Biochemist: A phenylalanine on one of the target's loops sits in a pocket of this antibody Fv's light chain. The target is an MbtH domain protein from Xanthomonadales.

Target sequence: MVDVVEFLSSGDHPVELSRYASAGELQSRIERGYVLVKFTDTRGGTELGVRLDKSRCAIDGADFDKAAGRVRLLGTLTLDFVDVECEVDIDVASLAGQGRIRVLDAAAATHH

Starting Fv, numbered sequentially along each chain: VH: DVQLQESGPSLVKPSQTLSLTCSVTGDPFIFNALSWIRKFPGNRLEYMGYVYNGGSTGYNPSLKSRISITRDTSKNQYYLDLNSVTTEDTATYYCANNDGDYWGQGTLVTVSA VL: DIVLTQSPATLSVTPGNSVSLSCRASQSISSRLHWYQQKSHESPRLLIKYASTLESGIPSRFSGSGSGTDFTLSINSVETEDFGMYFCQQSSNSLYTFGGGTKLEIK

Predicted starting complex, target first:
């Protein structure tokens, strides 16, 4: 198996919110507290469901009605047994941007 | 809330292809990758392989020439095909998410002439 | 392949007593070891991930420890619903493997 956690936790990666047809749909998903994020630089892509931490998201820079501006979304998920944080910075017009993963479980990230 | 359910034949003849389906209901966020695991008589578990939502797969090398794991994105279903089975492939087959916290009920497949 | 050796194969215990189950890896797997319970006619149930992290909904009498090659699942004050099979599983490389299991049975 490819170690997706190790790869995605190293630096920034291109992402798309490919499940959403519009900024309005993205807004609705942010309000519900979950977004699907596709990392496009893995073979076949890696689509992750992210449970948002709304207190750590920045959406004030977006106009969802006009599909303009940028959002920063931050949340958590479990990926291949590893609890991770996912942070993405998204251009609302294109529904694309950059993202990264950070390992939350110190035991999972520990070198011995 | 998520449920996985395996379905397919309970009896397969040697040299045939074993084909199983894993049907998923509930929240799609849970399935970043789906795995197939089997349990032999005598309680030995074997990880067979996985498929990520983007389509990337990985297979146990001992099965690589015979196994295919696929998915249908429109039906929320995942498939296992195991070619050229023998009686040694008799086992209970499970689908599970790749984090190991959601499992189907398992389906016993007997390979017998 | 990373071989996981579980011992003992069978462990008989009177309810109320505490037990420890061993899993030893053929090479270092850091803390990438997970524990499952499987009762008769049921699917495996994840108890512990990454050696020591208790899954949500699992009673606190279960705990895990270890790193590298030697891992332990502990059950403090075994209850009657705890009898069944216990498996360890590693996720250190591209091929996940399981231990041979320990059967926990009533003494």
């Amino acid at each position: 198996m490819v170690d997706v956690v190790e790869f995605l936790s190293s630096g920034d990666h291109p992402v798309e919110l490919s499940r959403y047809a519009s900024a309005g749909e993205l807004q609705s998903r942010i309000e519900r507290g979950y977004v699907l994020v596709k990392f496009t630089d893995t073979r076949g892509g890696t689509e992750l469901g992210v449970r948002l931490d709304k207190s750590r998201c920045a959406i004030d820079g977006a106009d969802f009605d006009k599909a303009a501006g940028r959002v920063r979304l931050l949340g958590t998920l479990t990926l291949d047994f590893v609890d991770v944080e996912c942070e993405v910075d998204i251009d609302v017009a294109s529904l694309a941007g950059q993202g990264r993963i950070r390992v939350l479980d110190a035991a999972a990230a520990t070198h011995h | 809330d998520v449920q996985l359910q395996e379905s397919g034949p309970s009896l397969v003849k040697p040299s045939q292809t074993l084909s199983l389906t894993c049907s998923v209901t509930g929240d799609p966020f849970i399935f970043n990758a789906l795995s197939w695991i089997r349990k032999f008589p005598g309680n030995r578990l074997e990880y067979m392989g996985y498929v990520y939502n983007g389509g990337s797969t990985g297979y146990n090398p001992s099965l690589k020439s015979r196994i295919s794991i696929t998915r249908d994105t429109s039906k929320n279903q995942y498939y296992l095909d195991l070619n050229s089975v023998t009686t040694e492939d008799t086992a209970t087959y499970y689908c599970a998410n790749n984090d190991g916290d959601y499992w189907g009920q398992g389906t016993l497949v007997t390979v017998s002439a | 392949d990373i071989v996981l050796t579980q011992s003992p194969a069978t462990l008989s215990v009177t309810p109320g007593n505490s037990v420890s189950l061993s899993c030893r890896a053929s090479q270092s797997i850091s803390s990438r070891l997970h524990w499952y319970q499987q009762k008769s006619h049921e699917s495996p149930r994840l108890l512990i991930k990454y050696a020591s992290t208790l899954e949500s909904g699992i009673p606190s009498r279960f705990s895990g420890s270890g790193s590298g090659t030697d891992f332990t699942l502990s059950i403090n004050s075994v209850e009657t619903e705890d009898f069944g099979m216990y498996f360890c599983q590693q996720s250190s490389n591209s091929l996940y493997t399981f231990g041979g299991g320990t059967k926990l049975e009533i003494k």

Structural biologist: That is target F81, surrounded by light-chain H34, L46, Y50, Q89, S91 and Y96. Its neighbour D80 hydrogen-bonds with heavy-chain Y52 and N98. All structures and binding effects here are computed and would need confirming by experiment.

Biochemist: What happens with heavy-chain D99I and light-chain S30L?

Structural biologist: A predicted loss. D99, in CDR-H3, hydrogen-bonds to the backbone of target D80 and F81, which an isoleucine side chain cannot do. S30 only grazes target T110 and H112. The variant has no reliable placement, so its contacts are unknown.

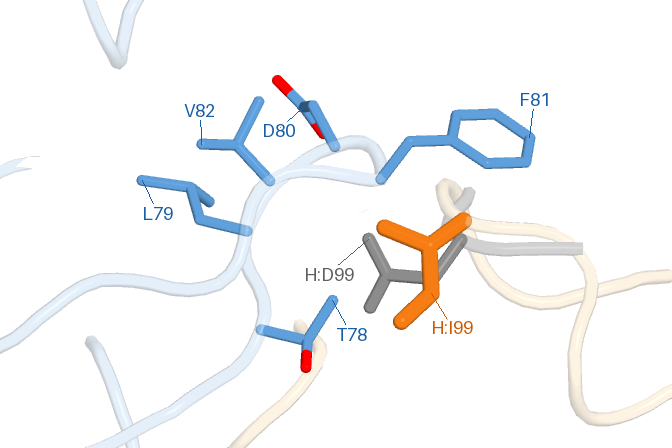
Heavy-chain D99I overlaid on the earlier pose near target D80 and F81, with old side chains gray, new ones orange and target residues blue. The close-ups each come from a single predicted structure, whose polar contacts are dashed; the text goes by what most predictions agree on, which may be fewer bonds.

Biochemist: And heavy-chain Y52S/N53R, in CDR-H2?

Structural biologist: It comes out behind in the prediction. Y52 rests against target T46 and bonds to D80, while N53 brushes E47. Serine probably lacks tyrosine's reach, though the variant's pose is too uncertain to tell.

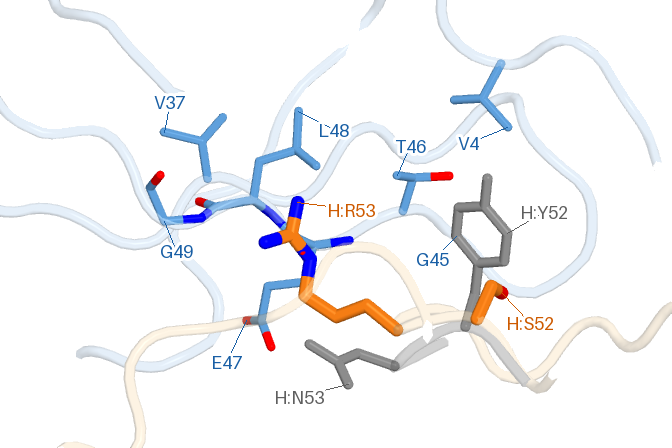
Heavy-chain Y52S/N53R overlaid on the earlier pose near target T46 and E47.

Biochemist: Heavy-chain F31I with light-chain L95P?

Structural biologist: The prediction is essentially unchanged. Neither position, in CDR-H1 and CDR-L3 respectively, touches the target consistently before or after. The edits are not kept.

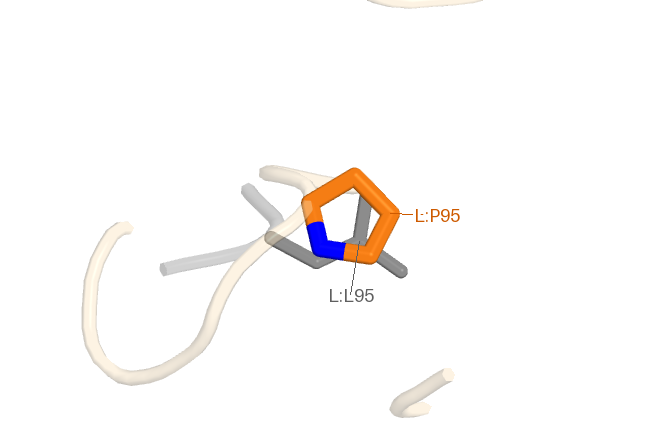
Light-chain L95P, with no target residue close enough to draw.

Biochemist: What about heavy-chain N98F with light-chain S31T?

Structural biologist: That is a poorer predicted binder, with no dependable pose. Phenylalanine cannot replace N98's hydrogen bond to target D80. S31 has no lasting target contact, so I suspect N98F more.

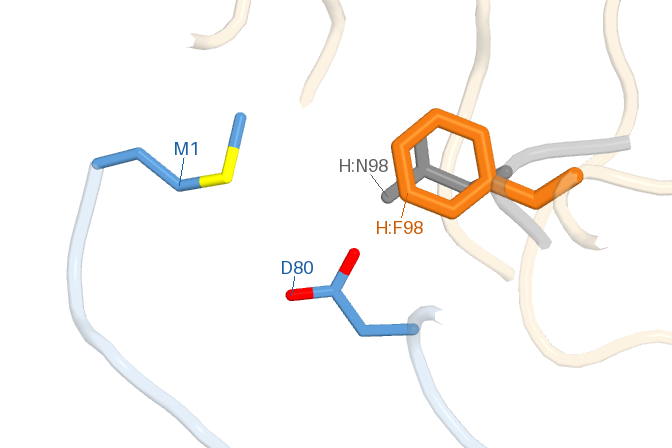
Heavy-chain N98F near target M1 and D80.

Biochemist: How does heavy-chain Y52R/G54Y fare?

Structural biologist: It is expected to be a weaker binder. It gives up the ring against target T46 and adds bulk where G54 skims target G44 and G45. Arginine might pair with target D80, but the model settles on no arrangement that would show it.

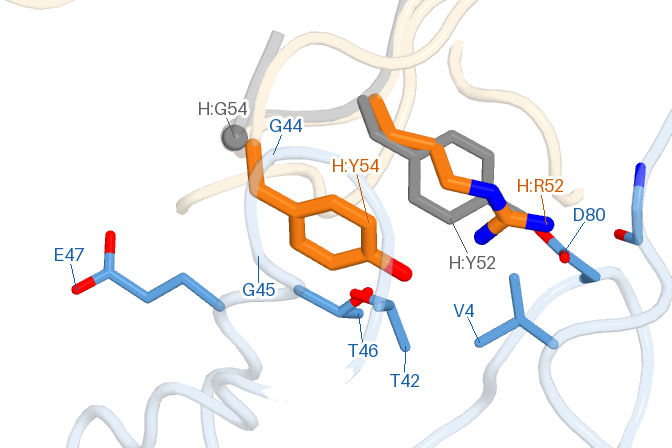
Heavy-chain Y52R/G54Y overlaid on the earlier pose near target G44, G45, T46 and D80.

Biochemist: Heavy-chain G54S with light-chain R32N?

Structural biologist: A predicted loss, with uncertain placement. R32, in CDR-L1, forms a salt bridge with target D3 that neutral asparagine cannot. Serine beside the target's glycines could also contribute.

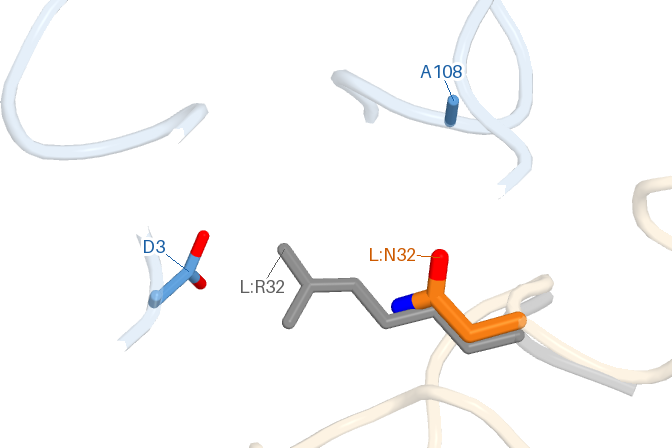
Light-chain R32N overlaid on the earlier pose near target D3 and A108.

Biochemist: And light-chain S30R/R32N?

Structural biologist: This comes out behind in the prediction too, without a trustworthy pose. Position 30 lies near target T110 and H112, so an arginine there may be poorly placed to replace R32's pairing with D3.

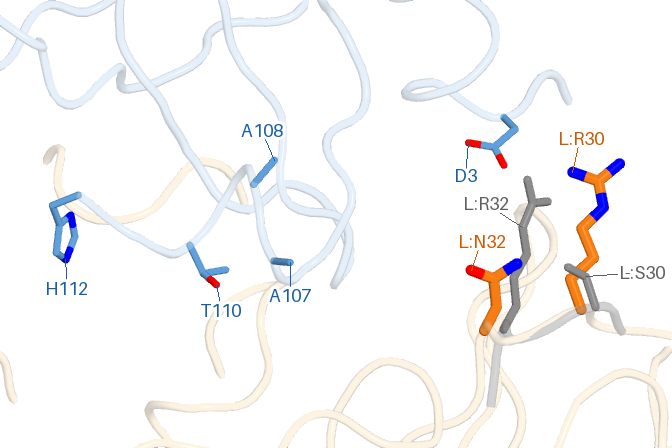
Light-chain S30R/R32N near target D3, T110 and H112.

Biochemist: What does heavy-chain Y50V/G100N do?

Structural biologist: The prediction stays about level. Valine loses Y50's contact with target M1, while N100 meets F81 more fully than glycine does. Heavy-chain G55 gains a backbone bond to target G45, but the D99 bond to D80's backbone and the light-chain R32 salt bridge disappear. These may cancel, and the start remains the best design so far.

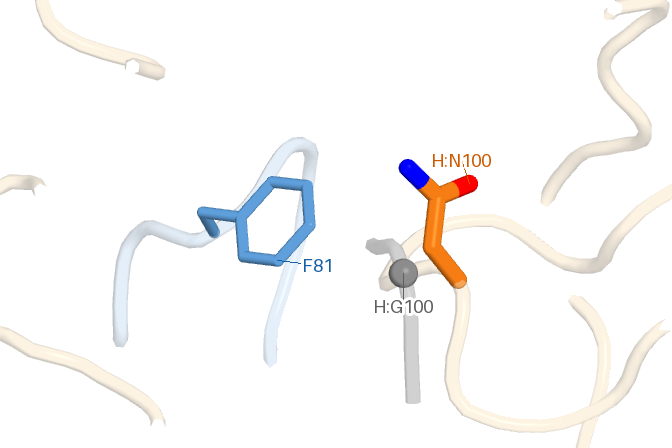
Heavy-chain G100N beside target F81.

Biochemist: Heavy-chain T57E with light-chain Y50N?

Structural biologist: A large predicted gain. In CDR-L2, Y50's ring lies against target F81, V82 and A108, whereas N50 hydrogen-bonds to F81's backbone. In CDR-H2, E57 makes a backbone hydrogen bond with target R43, where threonine has no regular contact. These new bonds may outweigh the lost ring contacts and a lost bond from light-chain T53 to target D105. I cannot divide the credit, and both edits are carried forward.

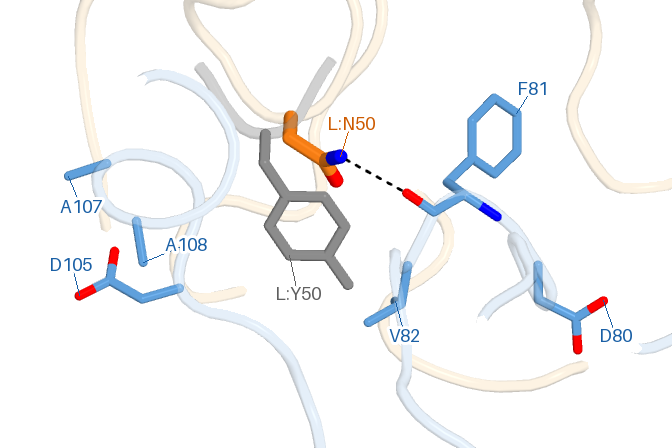
Light-chain Y50N near target F81, V82 and A108.

Biochemist: On that background, heavy-chain Y50R/D99I?

Structural biologist: No real predicted change, so neither is kept. R50 only brushes target M1 and D80. I99 lies against T78 and D80, giving up aspartate's backbone bonds but also its like charge beside D80, possibly an even trade. The earlier loss with D99I may therefore reflect its partner edit or background.

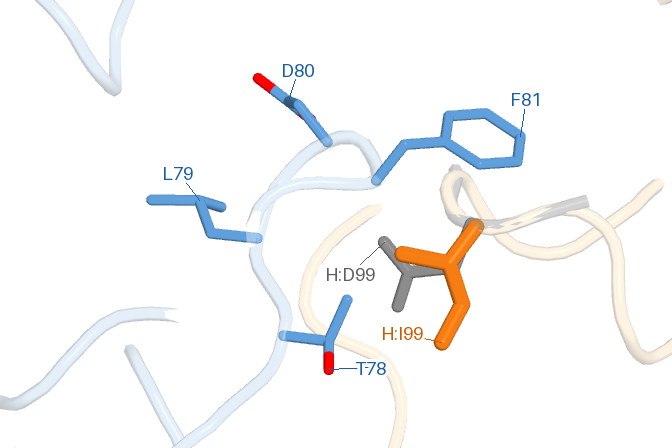
Heavy-chain D99I near target T78, D80 and F81.

Biochemist: Heavy-chain D99W with light-chain S91T?

Structural biologist: It is a much poorer predicted binder, with no credible pose. D99 bonds to the backbone of target F81 and S91 lines its pocket. Enlarging both may crowd that loop.

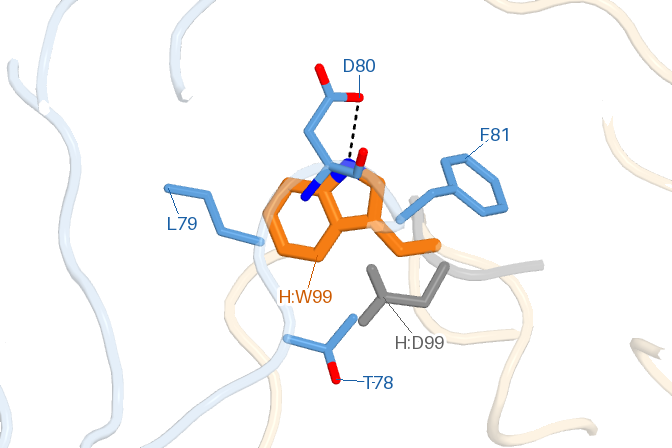
Heavy-chain D99W near target T78, D80 and F81.

Biochemist: And heavy-chain G58E with light-chain S91T?

Structural biologist: A predicted loss. E58 makes fuller contact with target M1 than glycine does, and T91 still touches F81, but light-chain Y96 loses contact with that ring. Threonine's extra methyl may disturb the pocket, which would fit both S91T variants.

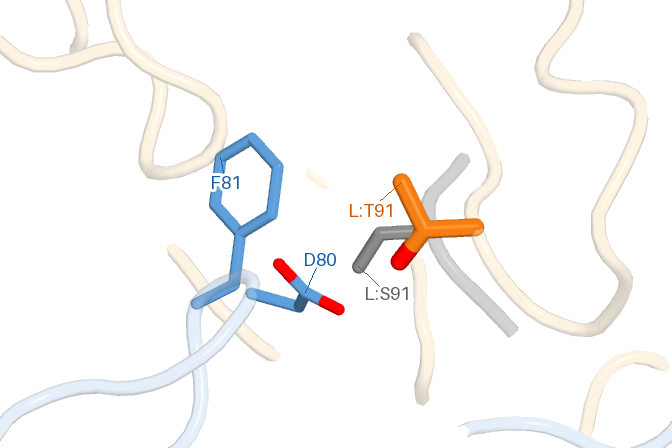
Light-chain S91T beside target D80 and F81.

Biochemist: What of heavy-chain G54V with light-chain R32V?

Structural biologist: It comes out far behind in the prediction and cannot be placed reliably. In the best design so far, R32 leans on target V82, and G54 skims K38, G44, G45 and E47. Valine shortens the first and branches close to the backbone at the second, and either might be costly.

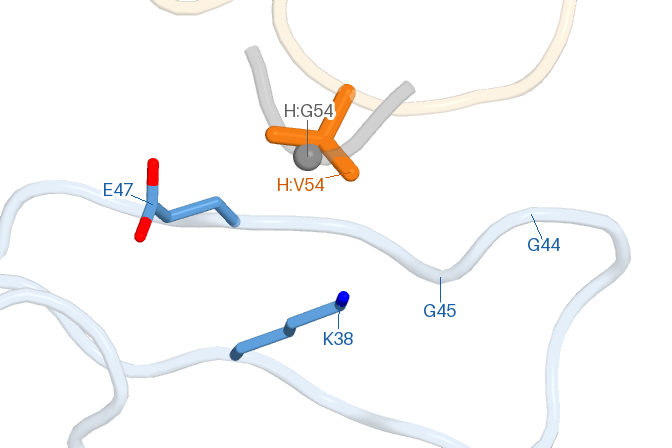
Heavy-chain G54V near target K38, G44, G45 and E47.

Biochemist: Heavy-chain P28S/F31I, in CDR-H1?

Structural biologist: This is expected to be a much stronger binder, and both edits are kept. Neither position has a persistent target contact, before or after. Elsewhere, heavy-chain Y52 leaves target T46, and heavy-chain R71 no longer sits near the like-charged target R19. The contacts don't really explain the gain. Removing proline may let the loop settle differently, since F31I's earlier pairing made no difference.

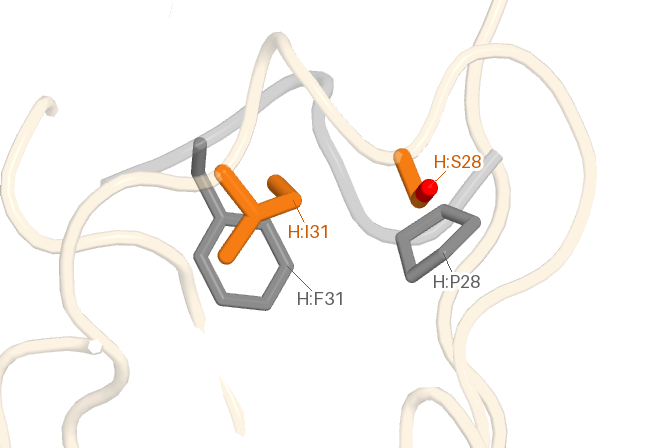
Heavy-chain P28S/F31I, with no target residue close enough to draw.

Biochemist: Heavy-chain S56W with light-chain Q89W?

Structural biologist: It roughly ties in the prediction and is not kept. Serine only grazes target R43, while W56 covers V4, T42 and R43. W89 touches target F81 as glutamine does, but light-chain L46 loses that contact. More contact surface brings no net benefit here.

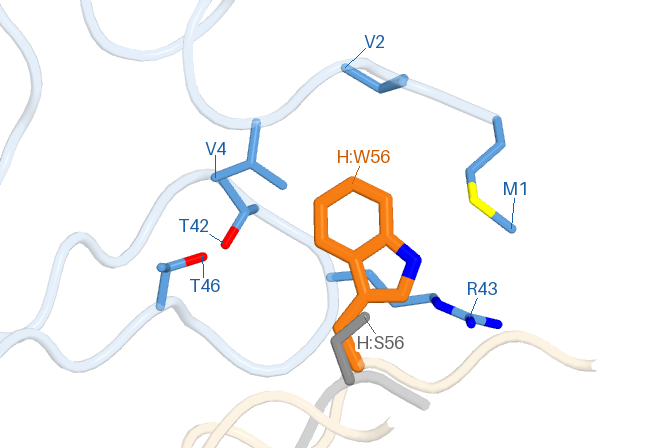
Heavy-chain S56W near target V4, T42 and R43.

Biochemist: How about heavy-chain F29N/S56F?

Structural biologist: A poorer predicted binder. F29 spans target Y34, G49 and R51, whereas N29 keeps only Y34, adding a backbone hydrogen bond. F56 meets target V4 and R43, heavy-chain E57 gains a salt bridge to R43, and R71 returns near target R19. Losing the ring's broad coverage is a plausible cause.

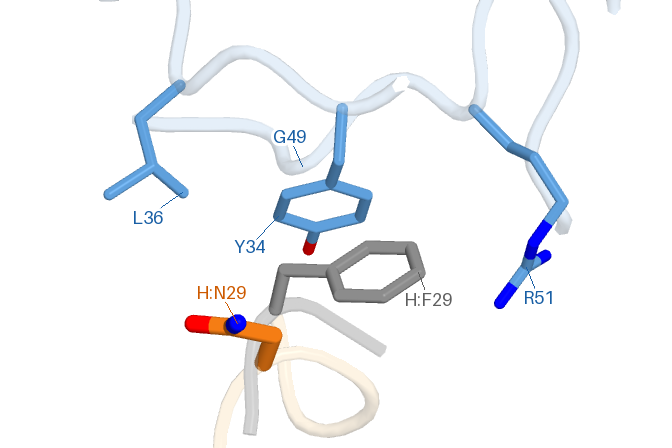
Heavy-chain F29N near target Y34, G49 and R51.

Biochemist: And heavy-chain F29Y/G54L?

Structural biologist: It comes out ahead in the prediction, and both edits are kept. Y29 preserves the ring contacts with target Y34, G49 and R51. L54 turns glycine's glancing contact into packing against target K38, G45, T46 and E47, although heavy-chain R71 again nears target R19. Leucine branches farther out than valine and may fit better, but every edit at 54 comes with a partner, so that is an inference.

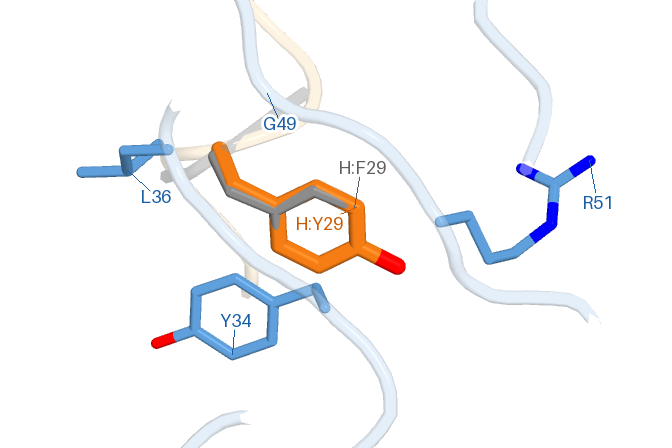
Heavy-chain F29Y near target Y34, G49 and R51.

Biochemist: Which design is best overall?

Structural biologist: That one, carrying heavy-chain P28S/F29Y/F31I/G54L/T57E and light-chain Y50N. It is expected to be a far stronger binder than the start, and its interface is modelled with confidence.

Its sequence: VH: DVQLQESGPSLVKPSQTLSLTCSVTGDSYIINALSWIRKFPGNRLEYMGYVYNLGSEGYNPSLKSRISITRDTSKNQYYLDLNSVTTEDTATYYCANNDGDYWGQGTLVTVSA VL: DIVLTQSPATLSVTPGNSVSLSCRASQSISSRLHWYQQKSHESPRLLIKNASTLESGIPSRFSGSGSGTDFTLSINSVETEDFGMYFCQQSSNSLYTFGGGTKLEIK

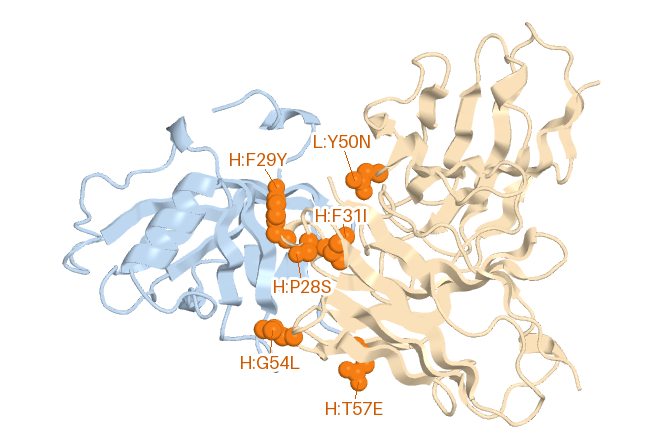
The final complex, with the target pale blue, the binder pale orange and side chains that differ from the start as orange spheres.

Biochemist: So what does this target want from a binder?

Structural biologist: The predictions favor enclosing target F81 with light-chain H34, L46, Q89, S91 and Y96, while polar side chains bond to its loop: light-chain N50 and heavy-chain D99 to the backbone, and heavy-chain Y52 to D80. Positive light-chain R32 and K49 complement target D3 and D83. Along the target's strands, they favor an aromatic ring at heavy-chain 29, hydrogen bonds from heavy-chain N32 to the backbone of G49 and T78, and leucine at heavy-chain 54. Heavy-chain S28, I31 and E57 accompany large predicted gains, though none is isolated.

With the same caution about paired edits, the predictions argue against replacing heavy-chain Y52 or light-chain R32, losing the ring at heavy-chain 29, and crowding the target's D80–F81 loop with phenylalanine at heavy-chain 98, tryptophan at heavy-chain 99 or threonine at light-chain 91.